# Mutating a minibinder against a Paucidesulfovibrio lipoprotein carrier

The target was the outer membrane lipoprotein carrier protein from Paucidesulfovibrio: MRFIQWLTIFFLIFMLQLPAGAEDTTEVADKIQQRYETIQSFEADFTQRLTRAAIGTTTETKGRIWFQRPALVRWETREPEEAMETIVVTEDAVWDYLHELNTVNQMPVEQLLNSRTLMRFLTGSANLVEDFRVEGVWDGQEKLAEHWADSGLMLFRLVPHEPEPGMLFAYIGVEPETFILRRIMTVDFQGNGNEIHLENLTVDVDLDANLFTFTPPEGAVVNESMQ

The starting design was an 81-residue helical minibinder: SLENQIEFLKNAIEFFERLFAYSPKITEDDKEEFEEKVEKVLDLIAYVAEKGEMTEEDSEEFEELFDSIRDLLWELWEKSK

The site centred on a target loop containing Glu162, Pro163, Glu164 and Pro165, the strand residue Leu168, and a second loop carrying Phe189 and Gln190. The loops around Ala54 and Lys143 added further surface. The binder met this largely nonpolar patch with helices 1 and 3.

All structures and outcomes here were computed, and none was confirmed by experiment. Each variant was built on the best design so far, the incumbent, and compared with it.

## Helix 1 and the proline-bearing loop

F8K replaced the binder's Phe8, which lay against the target's Ala54 and Gln190. The variant's predicted grip on the target was looser than before, and it was dropped. The model could not place it reliably, so the lysine's contacts were unknown. Lysine may simply have been a poor substitute for the ring on that surface.

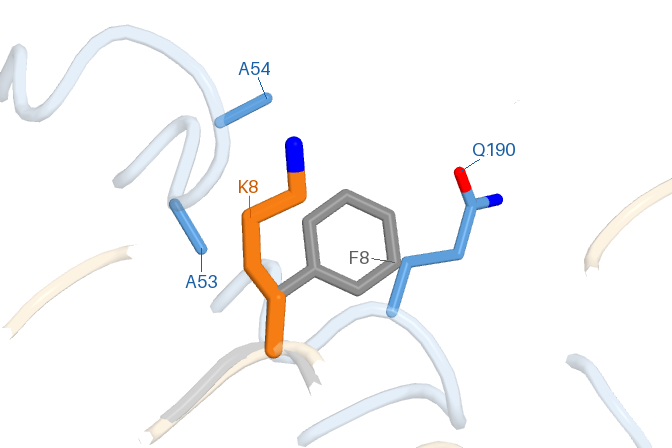
F8K is overlaid on the earlier pose near target Ala53, Ala54 and Gln190, with the old side chain gray, the new one orange and target residues blue. Dashes in these pictures mark polar contacts in a single prediction; only those that persist from model to model count as bonds in the text.

E14L and F15I came together. The binder's Glu14 had formed a salt bridge with target Arg157 and touched Leu168, while Phe15 sat among Pro163, Glu164, Pro165, Leu168 and Phe189. Compared with the incumbent, the pair was predicted to reduce affinity sharply and was discarded. No dependable pose emerged. Losing either the charge pair or the broad aromatic contact could have been responsible, and this variant could not separate them.

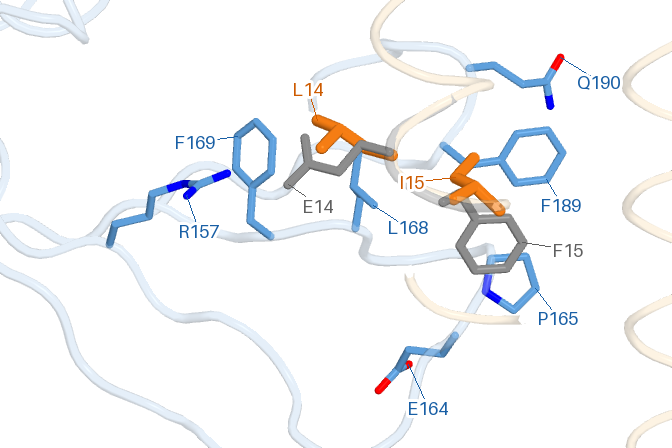
E14L and F15I are overlaid on the earlier pose, with target residues including Arg157, Pro165, Leu168 and Phe189.

W77Y changed a helix 3 tryptophan that rested on the target's Pro165 and hydrogen-bonded to the backbone of Pro163. Predicted binding was on par with that of the incumbent, which stayed. Tyrosine kept the Pro165 contact but lost the hydrogen bond, and the salt bridge from binder Glu7 to target Lys143 also disappeared. An aromatic ring against the proline was apparently sufficient.

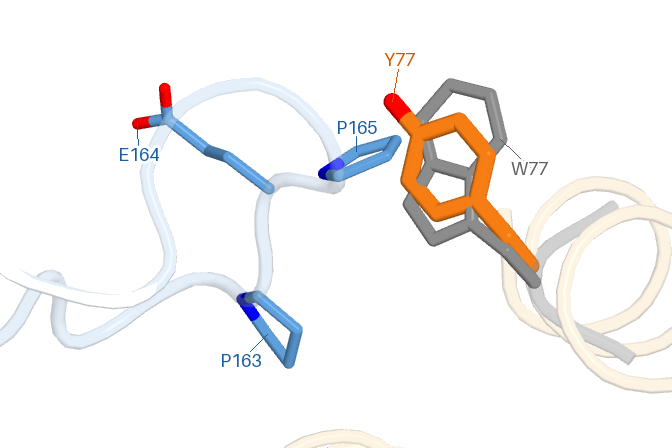
W77Y is shown beside target Pro163, Glu164 and Pro165.

N11K altered the binder's Asn11, which touched target Leu168. This variant was predicted to bind much less tightly than the incumbent and was rejected. Its placement was uncertain, but a long, charged side chain plausibly fitted badly where a compact, neutral one had met the leucine.

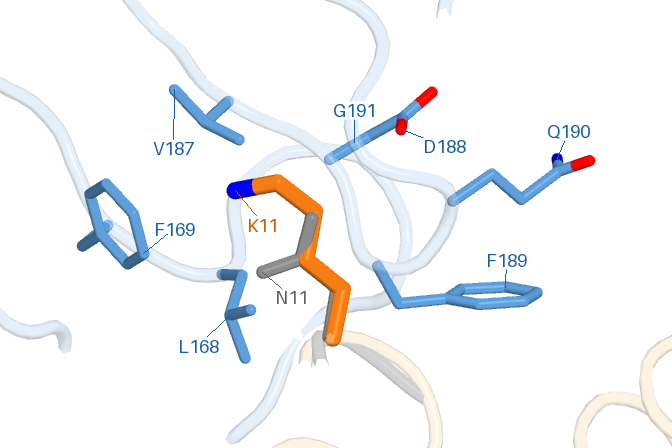
N11K is overlaid on the earlier pose near target Leu168, Phe169 and Val187 through Gly191.

## Helix 3 at Phe189 and Gln190

E14S with R70Q removed the binder's Glu14, partner to target Arg157 and Leu168, and its Arg70, which lay across Phe189 and Gln190. Modelled with the target, the variant seemed a weaker binder and was not kept. With two mutations and no trustworthy pose, the loss could not be assigned to either.

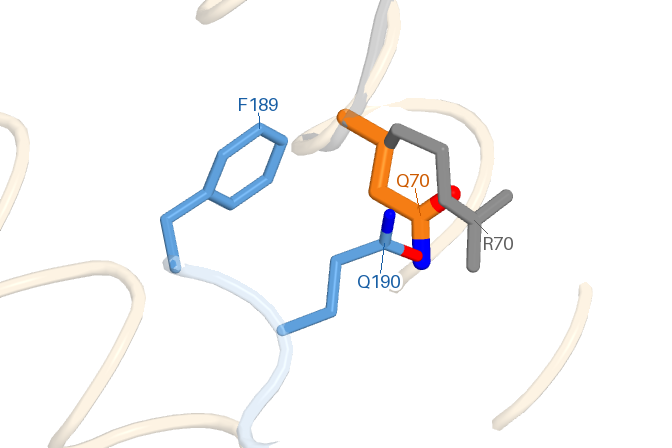
R70Q is overlaid on the earlier pose beside target Phe189 and Gln190.

R70K with L73G changed the same arginine along with the binder's Leu73, another neighbour of target Phe189. Set against the incumbent, its predicted binding was inferior, so both original residues stayed. Again the model did not settle on a pose. Glycine removes a nonpolar side chain and tends to destabilise helices, which offered one explanation, though the lysine could also have contributed.

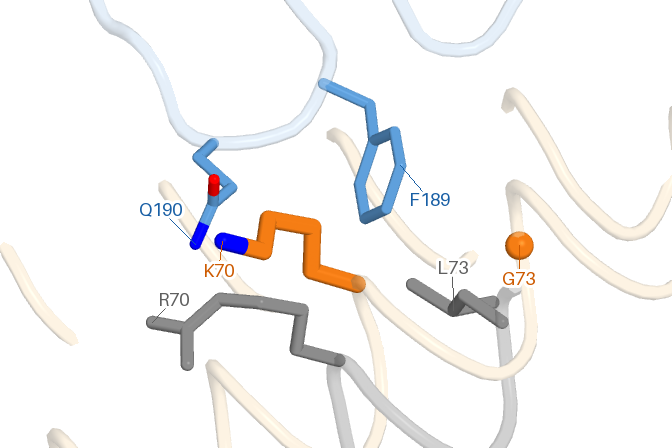
R70K and L73G are shown with target Phe189 and Gln190.

R70S, on its own, shortened the arginine lying across the target's Phe189 and Gln190. The predicted grip was far tighter than before, and this became the incumbent. Ser70 still touched Phe189 and now hydrogen-bonded to Gln190. A small polar residue probably let helix 3 sit comfortably against the loop, consistent with the poorer showing of the variants carrying longer side chains here.

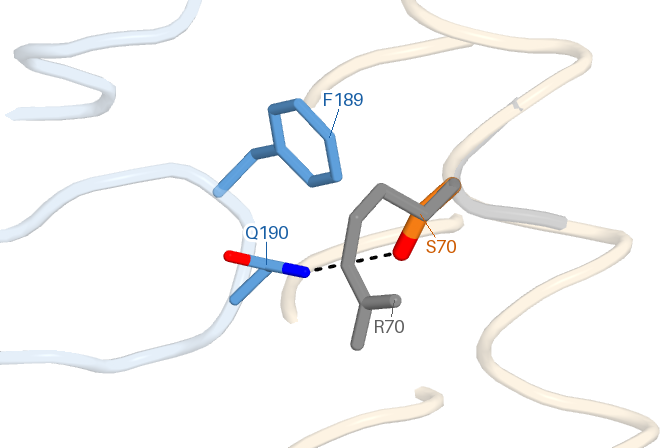
R70S is shown near target Phe189 and Gln190, with the old binder overlaid on the new pose.

S70E then replaced that serine, with its Phe189 contact and its hydrogen bond to Gln190. Compared with the incumbent, it was predicted to reduce affinity greatly, and serine was retained. Yet the glutamate touched both target residues and also hydrogen-bonded to Gln190, so the contacts alone did not explain the drop. Its extra length, or the cost of partly burying a charge, may have outweighed the bond.

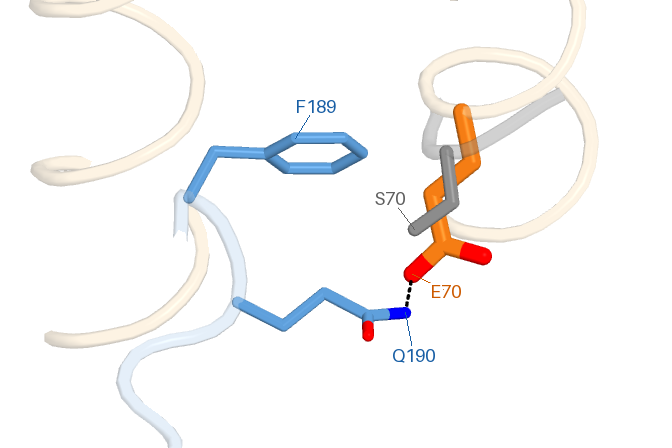
S70E is shown against target Phe189 and Gln190.

## Helix 2 and the start of helix 1

E36R reversed the charge of a helix 2 residue that had no consistent contact with the target. Binding was computed to be on par with the incumbent's, and the mutation was not adopted. Arginine found no steady partner either, which probably explained the indifference.

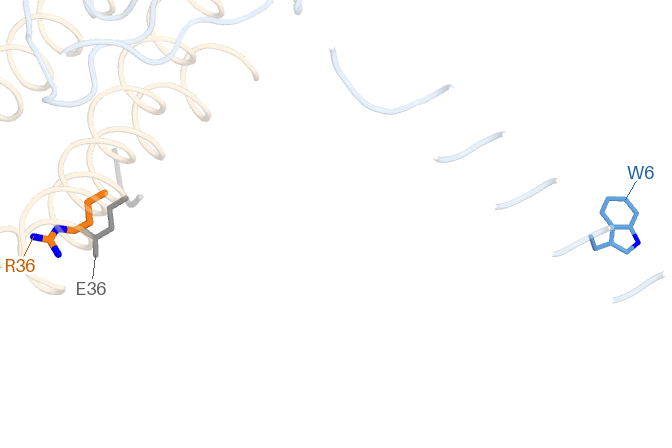
E36R is shown with target Trp6.

E7Y changed the binder's Glu7, which had paired with target Lys143 in the starting design but had no steady contact in the incumbent. The variant was predicted to bind more tightly and took over as incumbent. Tyr7 reached the target's Ala53 and Gly191. Binder Asn11 also gained contact with Gly191, and Ala12 made a backbone-to-backbone hydrogen bond with Phe189. The ring seemingly covered surface that glutamate had left unused and helped seat helix 1.

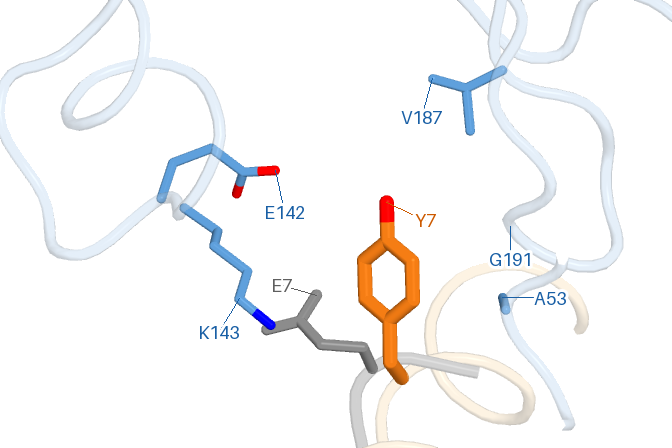
E7Y is shown among target Ala53, Glu142, Lys143, Val187 and Gly191.

A46L enlarged a helix 2 alanine that lacked any stable target contact. In the modelled complex it seemed no different as a binder, so alanine remained. Leucine did not engage the target either, and its added nonpolar surface presumably had nothing to offer the interface.

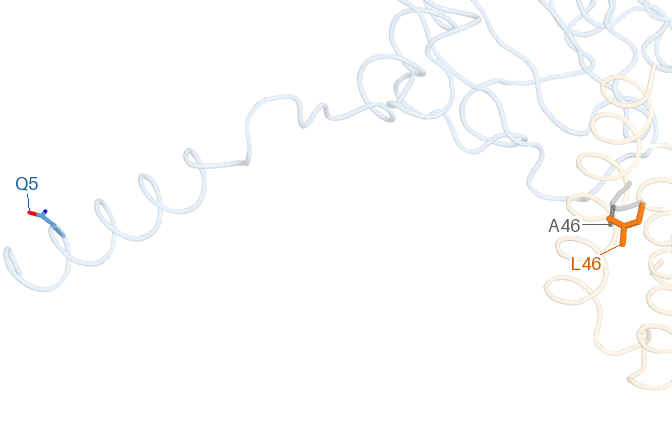
A46L is shown with target Gln5.

## Around Ala54, Pro165 and Leu168

F8R and W74L were made together. The binder's Phe8 by then touched only target Gln190, while Trp74 lay against Pro165 and Phe189. Set against the incumbent, the variant's predicted binding was superior, and both mutations were carried forward. Arg8 lay along Ala53 and Ala54, Leu74 kept both of the tryptophan's partners, and Tyr7 lost its Ala53 contact.

Neither mutation could be credited alone. Leucine may have fitted more neatly, or arginine may have suited the alanine loop. Since lysine at position 8 had fared worse in an earlier background, positive charge alone was an unlikely explanation.

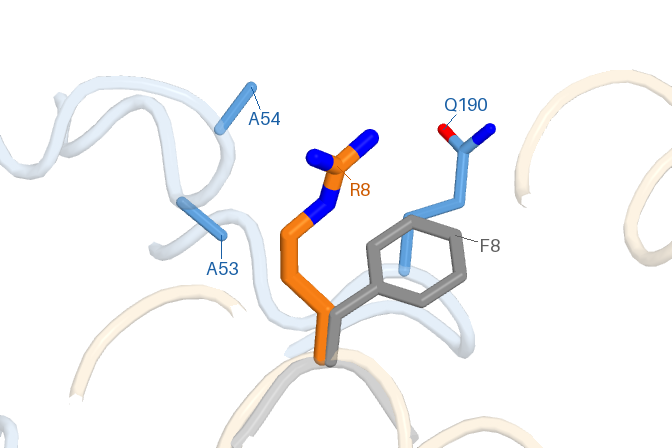
F8R is shown near target Ala53, Ala54 and Gln190.

F15I was next tried alone, removing the binder ring nestled among target Pro163, Glu164, Pro165, Leu168 and Phe189. The predicted grip was much looser than before, and phenylalanine stayed. No reliable pose was obtained. Isoleucine is also hydrophobic, but its shorter, branched shape probably could not span both loops. This suggested that F15I could have accounted for the earlier loss with E14L.

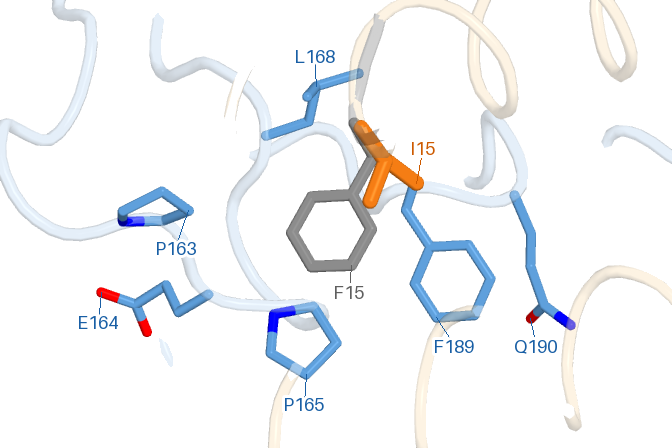
F15I is overlaid on the earlier pose, with target residues including Pro163, Pro165, Leu168 and Phe189.

E14S was also isolated, at a stage when the binder's Glu14 touched target Leu168 but no longer bridged to Arg157. It was predicted to preserve affinity, leaving the incumbent in place. Serine contacted Leu168 and Phe169, while binder Arg18 switched its hydrogen bond from the backbone of Leu168 to that of His161. Glutamate appeared dispensable here. That cast some suspicion on R70Q in the earlier pair, although the salt bridge had still been present in that parent design.

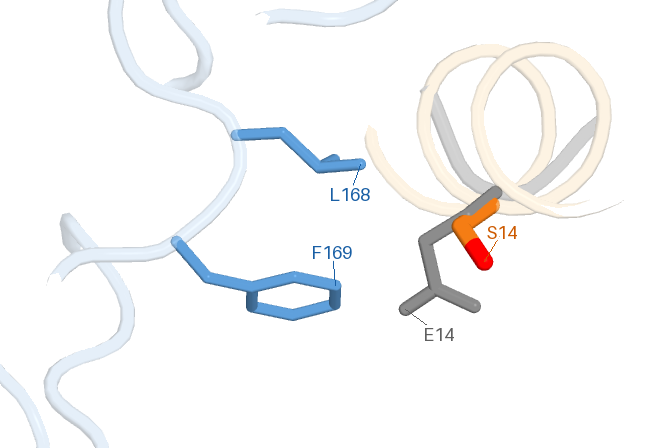
E14S is shown beside target Leu168 and Phe169.

## The Pro163 edge and the periphery

L19S replaced a binder leucine that leaned on the target's Pro163. Predicted binding matched the incumbent's, and the mutation was not taken up. Serine only grazed the proline. Binder Tyr22 lost its contacts with Glu162 and Pro163, Trp77 lost its hydrogen bond to Pro163, and Tyr7 regained Ala53. This edge apparently tolerated some loosening, perhaps offset at the other end of helix 1.

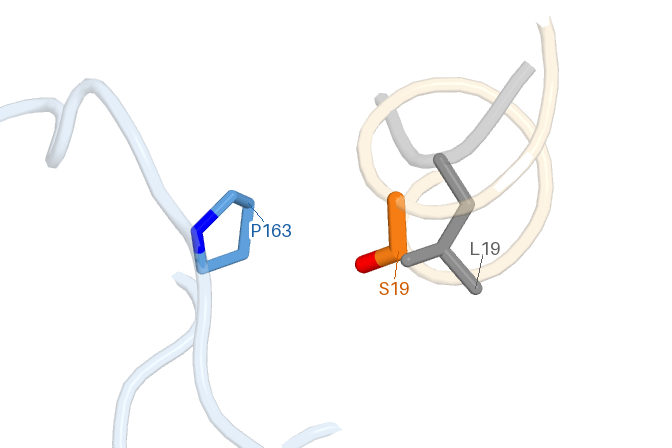
L19S is shown next to target Pro163.

Y47K changed a helix 2 tyrosine with no lasting target contact. The variant was predicted to bind about as tightly as the incumbent, which was kept. Lysine likewise stayed clear of the target, in line with the other helix 2 mutations.

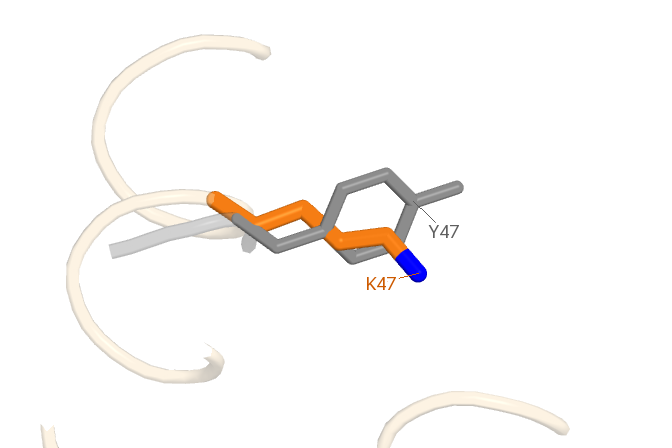
Y47K is shown with no target residue near enough to draw.

Y7E and Y22K removed aromatic rings from both ends of the binder's helix 1. Tyr7 by then hydrogen-bonded to target Glu142 and lay against it, Lys143, Leu144 and Gly191, while Tyr22 covered Glu162 and Pro163. Modelled with the target, the variant seemed a far weaker binder and was discarded. The pose shifted: Glu7 landed by Pro163, Lys22 just brushed Ala53 and Ala54, and the backbone bond between Ala12 and Phe189 vanished. The tyrosines may have helped orient the helix, but their separate shares were unresolved.

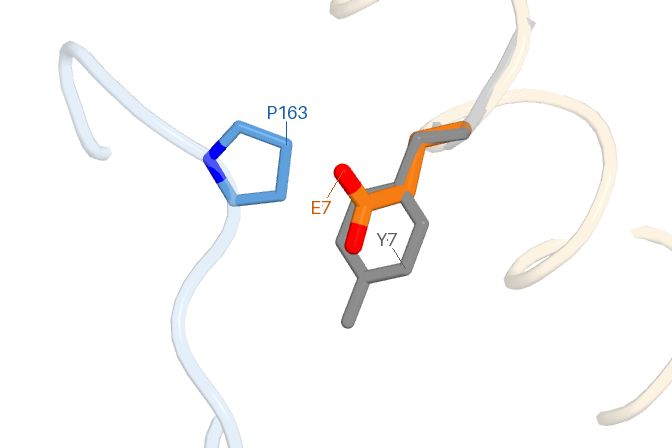
Y7E is shown near target Pro163, with the old binder overlaid on the new pose.

## The whole interface

The best design carried E7Y, F8R, R70S and W74L. It had a confidently modelled interface and was predicted to bind far better than the start: SLENQIYRLKNAIEFFERLFAYSPKITEDDKEEFEEKVEKVLDLIAYVAEKGEMTEEDSEEFEELFDSISDLLLELWEKSK

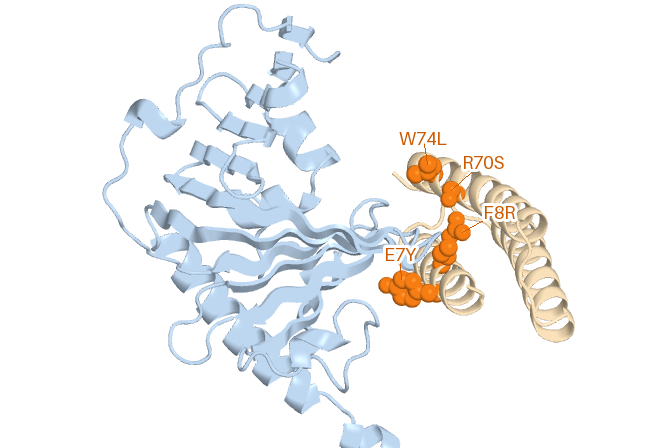
The final complex shows the target in pale blue and the binder in pale orange, with side chains that differ from the start as orange spheres.

Against this target, the predictions favored a nonpolar centre, with binder Phe15 spanning Pro163, Pro165, Leu168 and Phe189, and Leu73 and Leu74 flanking Phe189. They favored a small hydrogen-bonding serine at position 70 beside Gln190, a compact asparagine at 11, and tyrosine at 7 near the Glu142 loop and Gly191. Arg8 and Leu74 were supported only as a pair. Either tryptophan or tyrosine served at 77, positions 14 and 19 accepted serine, and the helix 2 mutations made little difference.

The changes to avoid, by the same predictions, were isoleucine at 15, lysine at 11, glutamate at 70, lysine at 8 in the starting background, and charged replacements for both Tyr7 and Tyr22 together. Overall, the modelled site favored side chains shaped to fit its prolines, leucine and phenylalanine, and the best design needed no salt bridge to the target.